Scientist: The target is a MazG nucleotide pyrophosphohydrolase domain-containing protein: MDDSAWATIAELNHWLTKDSELPPETQKILQILKITEEAGEVAEAVIGATGQNPRKGFSHSWADVEKELCDVIITSMVALTRLNPEAGAVFQRELRRVAERALGPS

The starting nanobody, numbered sequentially along its chain, is: EVQLVESGGGVVQPGGSLRLSCAASGFSFSIRSMAWYRQAAGIERELIASIYAFGFTNYVDSVKGRFTISRDNSENTMYLQMNSLRAEDTGLYYCARIRNLLDIADYWGQGTLVTVSS

The two are predicted to dock like this:
């Protein structure tokens, strides 16, 4: 992810908080917990795209799954930015750490 | 099709109580944040209370301690218990489904009227 994406996430984070009356610590906690609801929407979309709910059948497309995955990614980036303004650096460090473990020299 | 149907509005005296209900269908209610908004005459709708799928609740200061939002996922229903009602609580009360990404309503009910008068 490039600096432009993280800059946009920082603007979105500001927009989300500008009118909130909640204490900052509560806003931080709720922003993290919202990821669980977004994950539920991914599951709903997958079930709908595969027809696994007999009452609803094929209620979703794989394009809907892509959209819901993007929502999880965006929501998680906002949450990370709320925890640490250097979220882009945090993410890149963790991505390198994971990649070295999985793809490392052998 | 997403549907949100409010009920329970009516006329009540100051200090009285009402309980509003919002019956939801057409989506997975148990995984969605929900909210109540109200609209007084000549004013835009205002958020008054919200509830996350995992049960956390938020209130605006003007209703905190008097109103209680709750949900029953087994009945796909959200509630608003309104106590110690005041004349300024008069308005049209809307159930809304929230898109968590943006913290904005993406679907609305038709509204139920609450009138607080002597």
């Amino acid at each position: 992810m490039d600096d432009s994406a993280w800059a946009t996430i920082a603007e979105l984070n500001h927009w989300l908080t500008k009118d909130s009356e909640l204490p900052p610590e509560t806003q931080k906690i709720l922003q993290i917990l919202k990821i669980t609801e977004e994950a539920g929407e991914v599951a709903e979309a997958v079930i709908g795209a595969t027809g696994q709910n007999p009452r609803k059948g094929f209620s979703h497309s794989w394009a809907d799954v892509e959209k819901e995955l993007c929502d999880v990614i965006i929501t998680s980036m906002v949450a990370l930015t709320r925890l640490n303004p250097e979220a882009g650096a945090v993410f890149q460090r963790e991505l390198r750490r994971v990649a070295e473990r999985a793809l490392g020299p052998s | 099709e997403v549907q949100l149907v409010e009920s329970g509005g009516g006329v009540v005296q100051p200090g009285g109580s009402l309980r509003l209900s919002c019956a939801a269908s057409g989506f997975s209610f148990s995984i969605r944040s929900m909210a109540w908004y109200r609209q007084a005459a000549g004013i835009e709708r205002e958020l008054i209370a919200s509830i996350y799928a995992f049960g956390f609740t938020n209130y605006v200061d003007s209703v905190k301690g008097r109103f209680t939002i709750s949900r029953d996922n087994s009945e796909n229903t959200m509630y608003l218990q309104m106590n110690s009602l005041r004349a300024e609580d008069t308005g049209l009360y809307y159930c809304a489904r929230i898109r968590n990404l943006l913290d904005i309503a993406d679907y609305w009910g038709q509204g139920t009227l609450v009138t607080v008068s002597s």

Colleague: All structures and outcomes here are computed, not measured, and real binding may differ.

Scientist: The first trial is Y52W+N58Y. The nanobody's Tyr52 rests against target Leu30 and Lys34, and its Asn58 against target Leu22. Which ranks higher, the variant or the template, our best design so far?

Colleague: The template is predicted to bind far more strongly. The variant has no reliable pose, so crowding by the larger rings is only a guess.

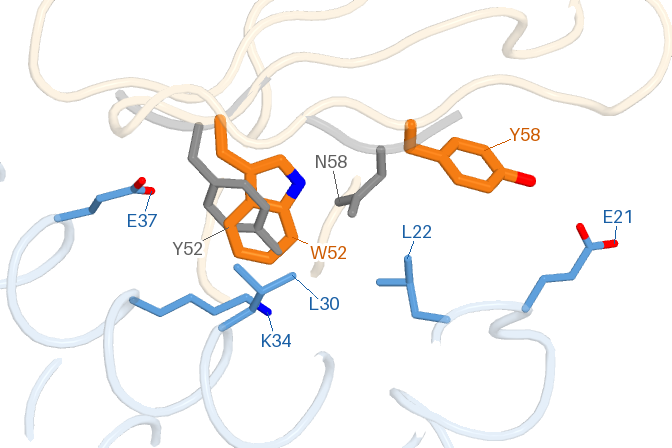
Y52W+N58Y near target Leu22, Leu30 and Lys34, with old side chains gray, new ones orange and target residues blue. These views use one predicted model apiece and draw its polar contacts as dashes; the text goes by what most predictions agree on, which may be fewer bonds.

Scientist: In I31V+A53V, Ile31 touches target Gly40 and Glu41, while Ala53 sits against target Glu37 with a backbone hydrogen bond. Would switching help?

Colleague: No, a large setback is predicted, with no dependable placement. Branched valine may fit poorly so close to the target helix.

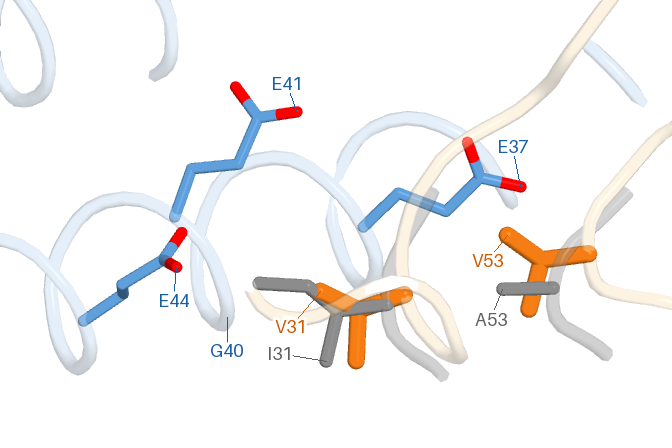
I31V+A53V beside target Glu37, Gly40 and Glu41.

Scientist: I31F+N58I changes that same isoleucine and the asparagine on target Leu22. Stronger or weaker?

Colleague: Stronger in the prediction, so it becomes the template. Phe31 touches target Gly40, and Ile58 plausibly gives Leu22 a better hydrophobic partner, though neither mutation is isolated. Binder Asn100 also gains a hydrogen bond to target Glu41.

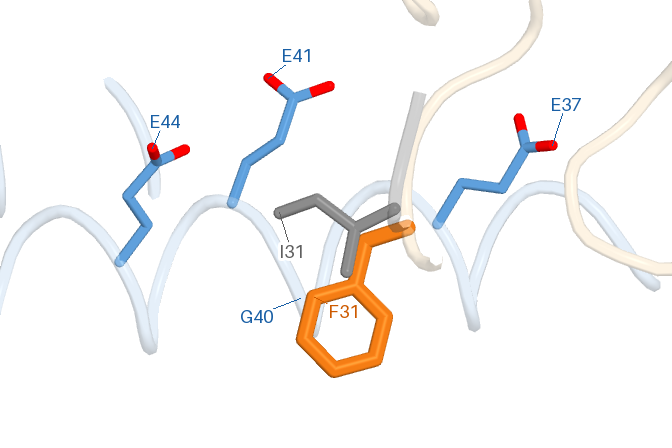
I31F beside target Gly40 and Glu41.

Scientist: For S33R+F54N+N100Y, Ser33 hydrogen-bonds to target Glu37, Phe54 covers target Leu30, Leu33 and Glu37, and Asn100 bonds to target Lys34 and Glu41. Suppose I claim the variant binds better?

Colleague: I disagree; predicted binding is far worse, and the pose is uncertain. Losing the ring over the leucines could hurt, as could added bulk around Glu37.

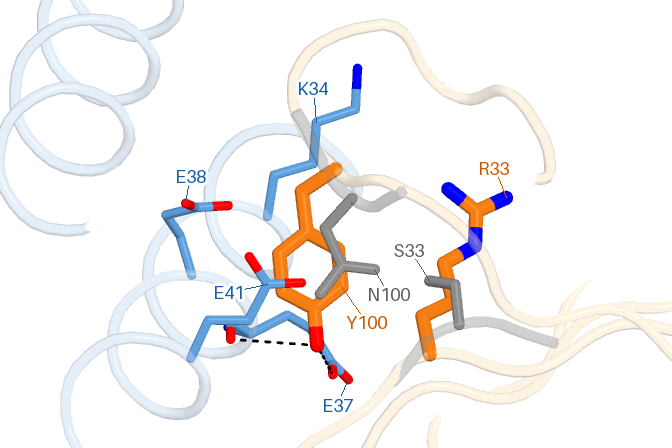
N100Y+S33R among target Lys34, Glu37 and Glu41.

Scientist: Y52F+A53V+F56M alters CDR2, where Tyr52 meets target Leu30 and Lys34, Ala53 meets Glu37, and Phe56 meets Thr26 and Leu30. How does it rank?

Colleague: The template appears far stronger in the model. No trustworthy contacts emerge, but A53V recurs in a large loss, suggesting limited room there.

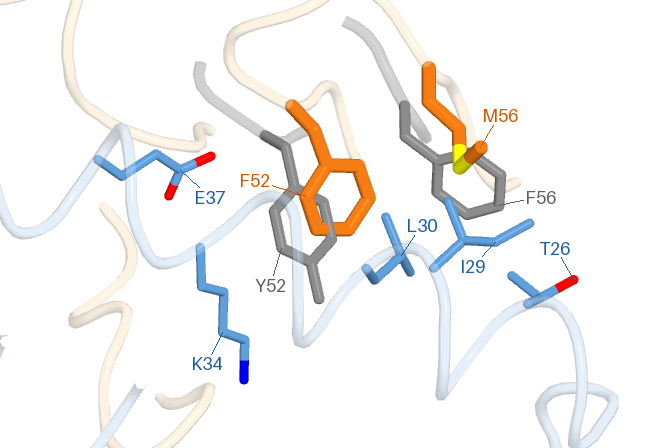
Y52F+F56M near target Thr26, Leu30 and Lys34.

Scientist: Next is S33E+L101V+D103S. Ser33 bonds to target Glu37, Leu101 lies against target Asp71 and Ile74, and Asp103 forms a salt bridge with target Lys34. Is it worth adopting?

Colleague: No, it is a predicted setback. Val101 keeps leucine's contacts, Ser103 offers Lys34 only a hydrogen bond, and Glu33 grazes Lys34 and Glu37. Losing a charge pair while adding an acid near Glu37 may be the cost.

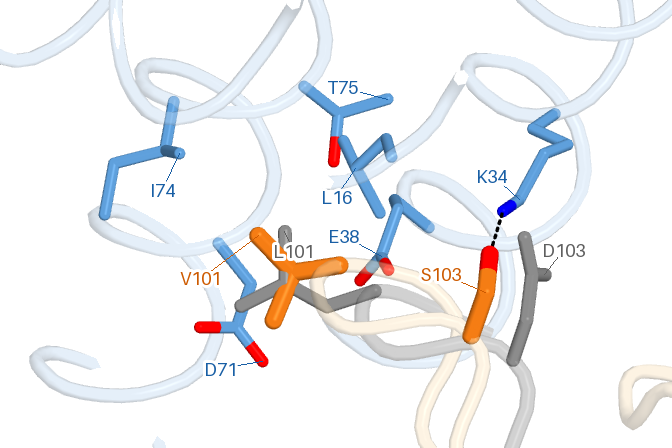
L101V+D103S near target Lys34, Asp71 and Ile74.

Scientist: Y52L+L101N replaces the tyrosine on target Leu30 and Lys34 and the leucine on target Asp71 and Ile74. Is that a stronger binder or a weaker one?

Colleague: A far weaker one by prediction, without a credible pose. Polar asparagine probably suits Ile74 poorly, though the missing ring may also matter.

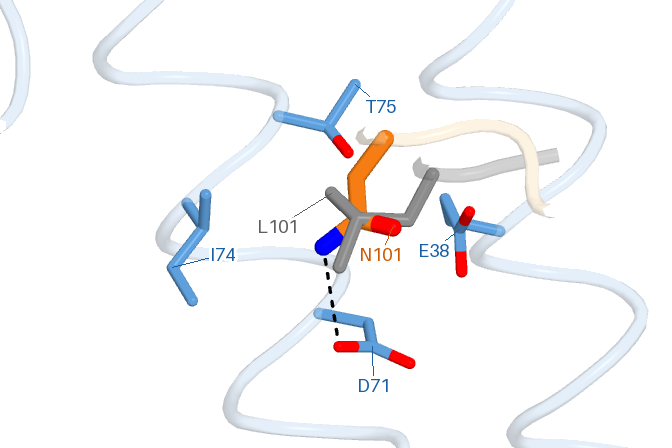
L101N beside target Glu38, Asp71 and Ile74.

Scientist: In S28N+R99E+D103W, Ser28 has a backbone hydrogen bond with target Glu44, while Arg99 and Asp103 form salt bridges with target Asp71 and Lys34. Would you agree the variant binds better?

Colleague: No, it is expected to bind far worse, and its position is unresolved. Neither salt bridge could survive these substitutions, and Glu99 might repel Asp71.

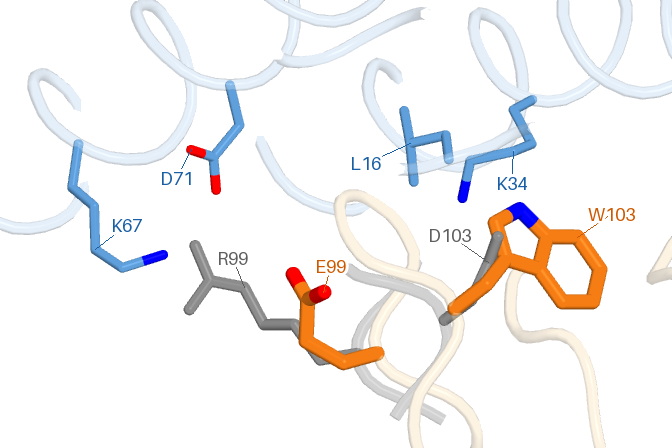
D103W+R99E near target Lys34, Lys67 and Asp71.

Scientist: S33R+Y52A+R99H changes the serine bonded to target Glu37, the tyrosine on target Leu30 and Lys34, and the arginine paired with target Asp71. Which design leads?

Colleague: The template, by a wide predicted margin. The variant cannot be placed reliably. Alanine may leave a gap, and mostly neutral histidine is probably a poor partner for Asp71.

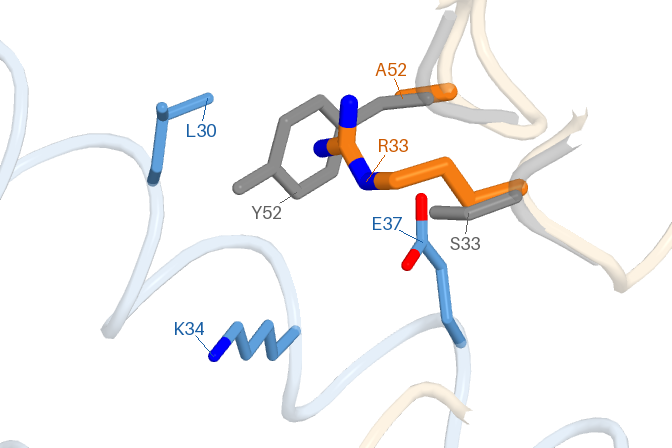
S33R+Y52A near target Leu30, Lys34 and Glu37.

Scientist: With F54Y+F56V, Phe54 starts on target Leu30, Leu33 and Glu37, and Phe56 on target Thr26 and Leu30. Would the swap improve things?

Colleague: No, the model gives a large setback and no convincing pose. The added hydroxyl may be awkward to bury, or valine too short to cover the patch.

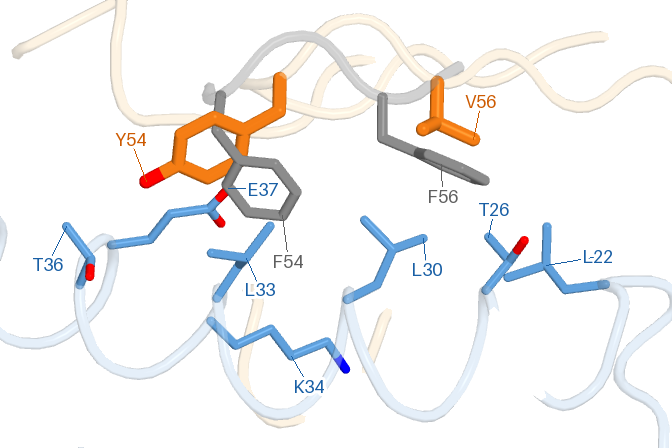
F54Y+F56V near target Thr26, Leu30 and Leu33.

Scientist: Consider F27Y+N100Y+L101F. Phe27 only brushes target Glu44, Asn100 contacts target Lys34, Glu37 and Glu41, and Leu101 contacts target Glu38, Asp71 and Ile74. Stronger or weaker?

Colleague: Much weaker, as computed. The contacts are uncertain, but adjacent rings could overcrowd the place where CDR3 makes backbone hydrogen bonds with the target.

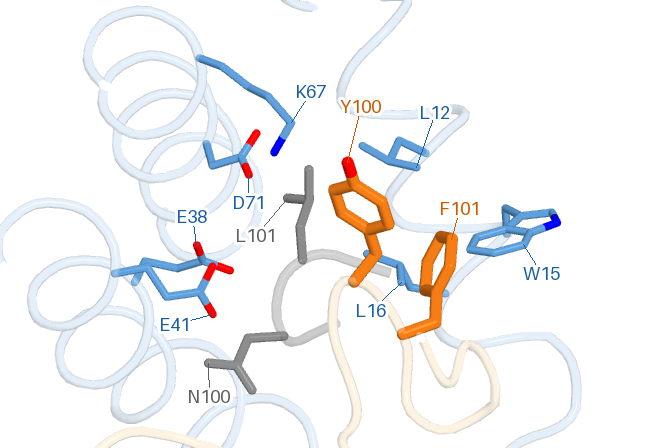
L101F+N100Y laid onto the template's pose, near target Glu38, Glu41 and Asp71.

Scientist: F31S+F54K removes the ring on target Gly40 and the ring on target Leu30, Leu33 and Glu37. Say I call it a better binder?

Colleague: The prediction disagrees: far worse, with no settled pose. Lysine might seem suited to Glu37, but covering the leucines probably matters more.

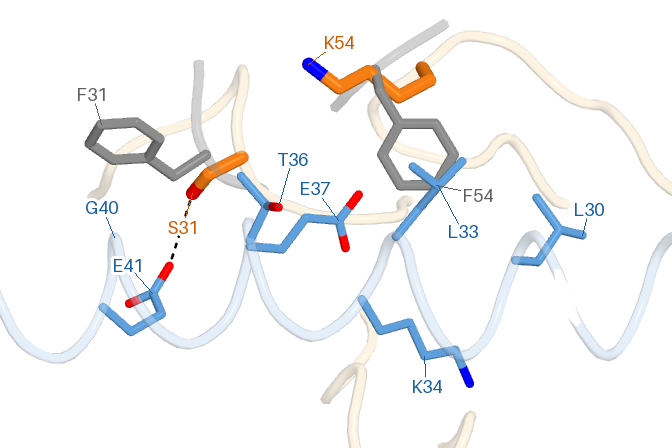
F54K+F31S near target Leu30, Leu33, Glu37 and Gly40.

Scientist: In F31I+A53S+N100D, Phe31 touches target Gly40, Ala53 sits on target Glu37, and Asn100 bonds to target Lys34 and Glu41. Which ranks higher?

Colleague: The variant is predicted stronger and becomes the template. Ile31 regains target Glu41, and Ser53 adds a hydrogen bond to Glu37 while staying small. Asp100 keeps the backbone bond and rests against Lys34, whose positive charge may offset the nearby target acids Glu37, Glu38 and Glu41. No single mutation can take the credit.

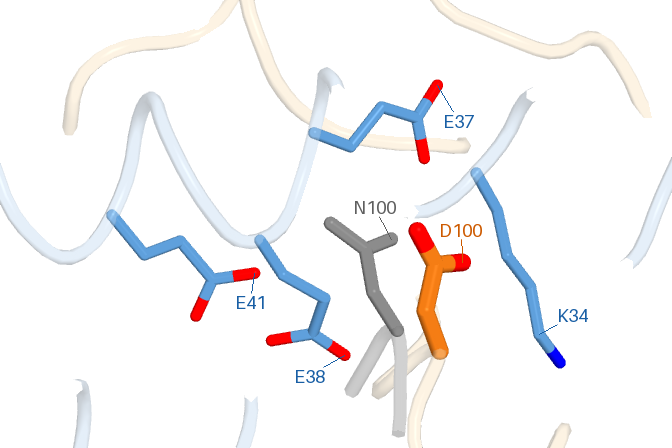
N100D among target Lys34, Glu37, Glu38 and Glu41.

Scientist: S53Y+R99L+L101F replaces the serine bonded to target Glu37, the arginine paired with target Asp71, and the leucine on target Ile74. Would switching help?

Colleague: No, a large setback is expected, with no reliable geometry. Leucine cannot keep the salt bridge, and both rings may be too bulky.

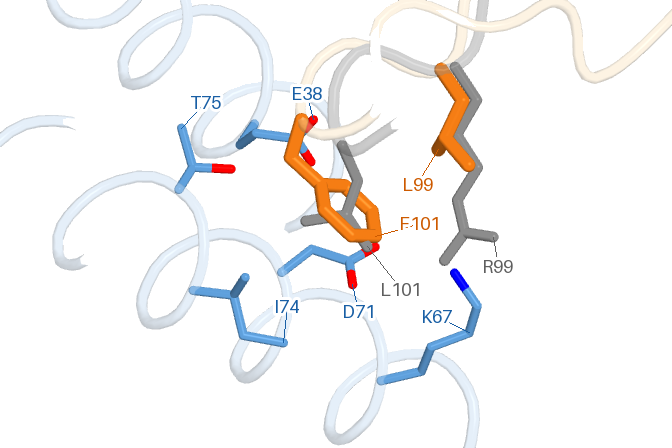
L101F+R99L near target Lys67, Asp71 and Ile74.

Scientist: S28T+S33Q changes CDR1 serines that hydrogen-bond to target Glu44 and Glu37, respectively. Stronger or weaker?

Colleague: Stronger, as modelled, and both mutations carry forward. Thr28 keeps the bonds to Glu44, while Gln33 hardly reaches Glu37. These contacts do not explain the gain.

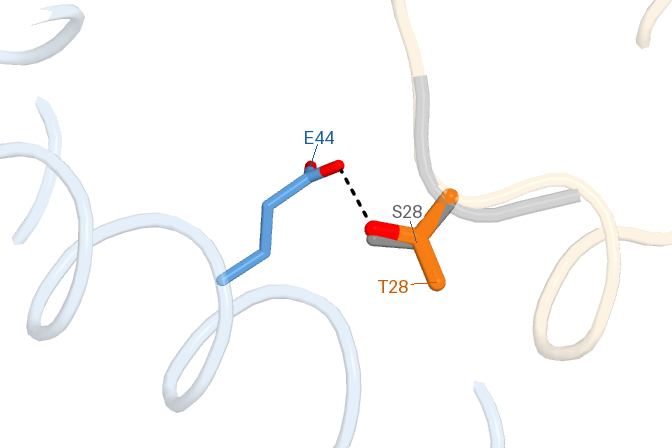
S28T beside target Glu44.

Scientist: For Y52N+D100R+D103N, Tyr52 touches target Leu30 and both aspartates contact target Lys34, Asp103 through a salt bridge. Does a claim of better binding hold?

Colleague: No, predicted binding is far worse, and no clear pose emerges. Arginine might suit the nearby target glutamates, but removing both acids and putting a positive charge beside Lys34 could outweigh that.

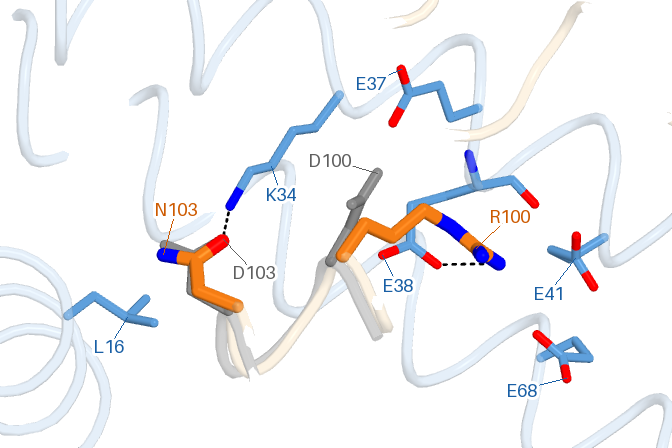
D100R+D103N near target Lys34, Glu37 and Glu38.

Scientist: In S53N+I104L, Ser53 bonds to target Glu37 and Ile104 just grazes target Trp15. How do the designs rank?

Colleague: The template is computed to bind far more strongly. Leu104 settles against Trp15, but Asn53 loses the bonds to Glu37. Binder Phe54 also leaves Glu37, and binder Leu101 loses its backbone bond with target Glu38. Asparagine may dislodge the loops, at a cost that new Glu37 contacts from binder Arg32 and Gln33 do not repay.

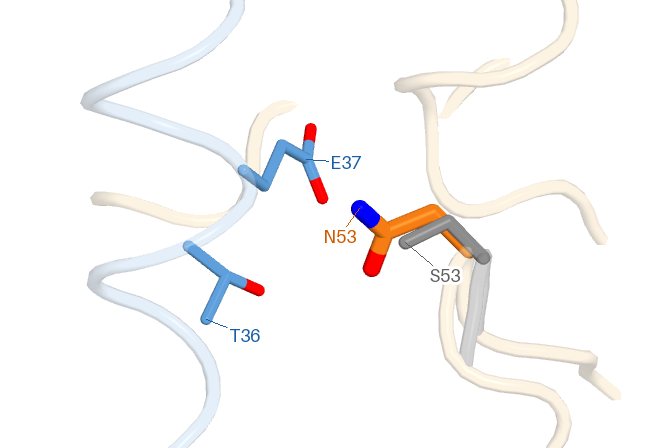
S53N beside target Thr36 and Glu37.

Scientist: R32N+S53N changes that same serine along with Arg32, which forms a salt bridge with target Glu41. Is it worth adopting?

Colleague: No, it is a large predicted setback with no dependable pose. Asn53 is again suspect, and the lost charge pair may add to the damage.

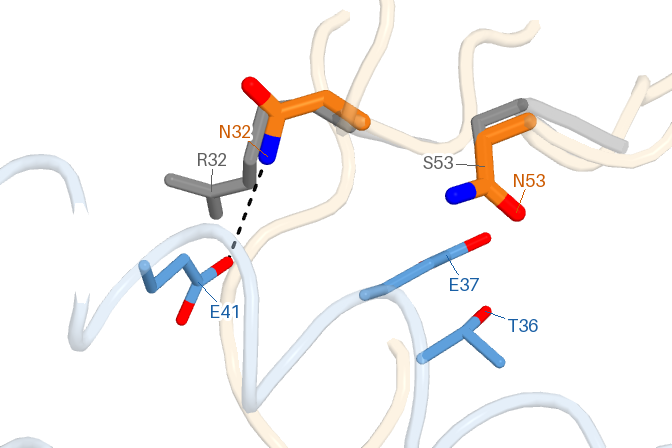
S53N+R32N near target Thr36, Glu37 and Glu41.

Scientist: R32L+I104P replaces the arginine paired with target Glu41 and the isoleucine skimming target Trp15. Stronger or weaker?

Colleague: Far weaker by prediction, and its placement is unclear. Leucine cannot pair with glutamate, and proline may distort CDR3.

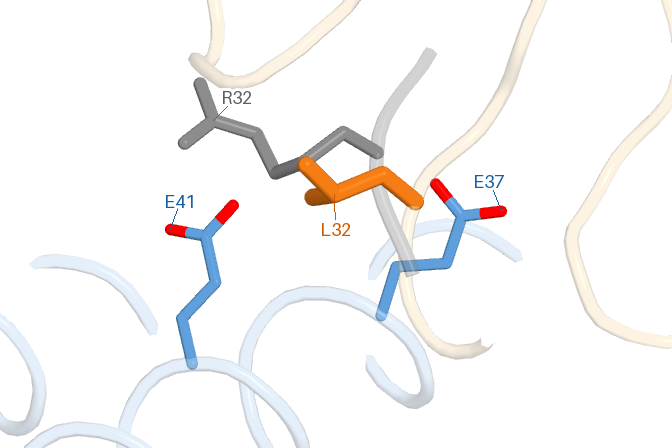
R32L beside target Glu37 and Glu41.

Scientist: Which design is best overall?

Colleague: The one carrying S28T+S33Q+A53S+N58I+N100D. It is predicted to bind far better than the start, with a moderately confident interface: EVQLVESGGGVVQPGGSLRLSCAASGFTFSIRQMAWYRQAAGIERELIASIYSFGFTIYVDSVKGRFTISRDNSENTMYLQMNSLRAEDTGLYYCARIRDLLDIADYWGQGTLVTVSS

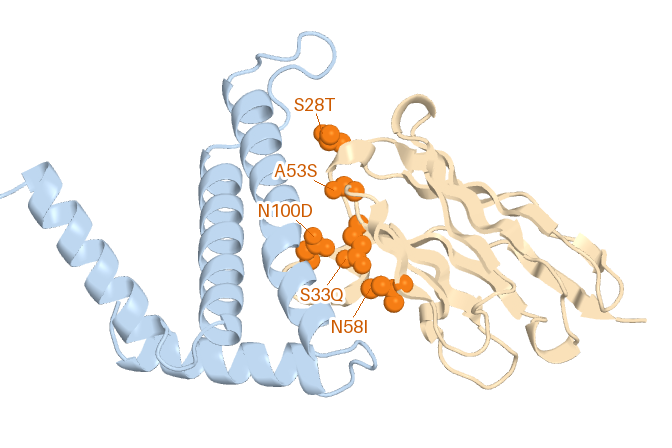
The final complex, with the target pale blue, the binder pale orange and side chains that differ from the start as orange spheres.

Scientist: What does this target want from a binder?

Colleague: The predictions favor small hydroxyl side chains at binder positions 28 and 53, bonding to target Glu44 and Glu37. They favor keeping the salt bridges from binder Arg32, Arg99 and Asp103 to target Glu41, Asp71 and Lys34, respectively, with a compact aspartate or asparagine at binder position 100.

They also favor hydrophobic cover: binder Tyr52, Phe54 and Phe56 around target Leu30, binder Ile58 on target Leu22, isoleucine or phenylalanine at binder position 31 over target Gly40, and binder Leu101 and Leu102 on target Ile74 and Trp15.

On the binder, they argue against anything larger than serine at 53, arginine at 33, bulky replacements at 100 or 101, and disturbing the CDR2 rings or the salt bridges. Every trial combines mutations, so each preference for a single position remains an inference.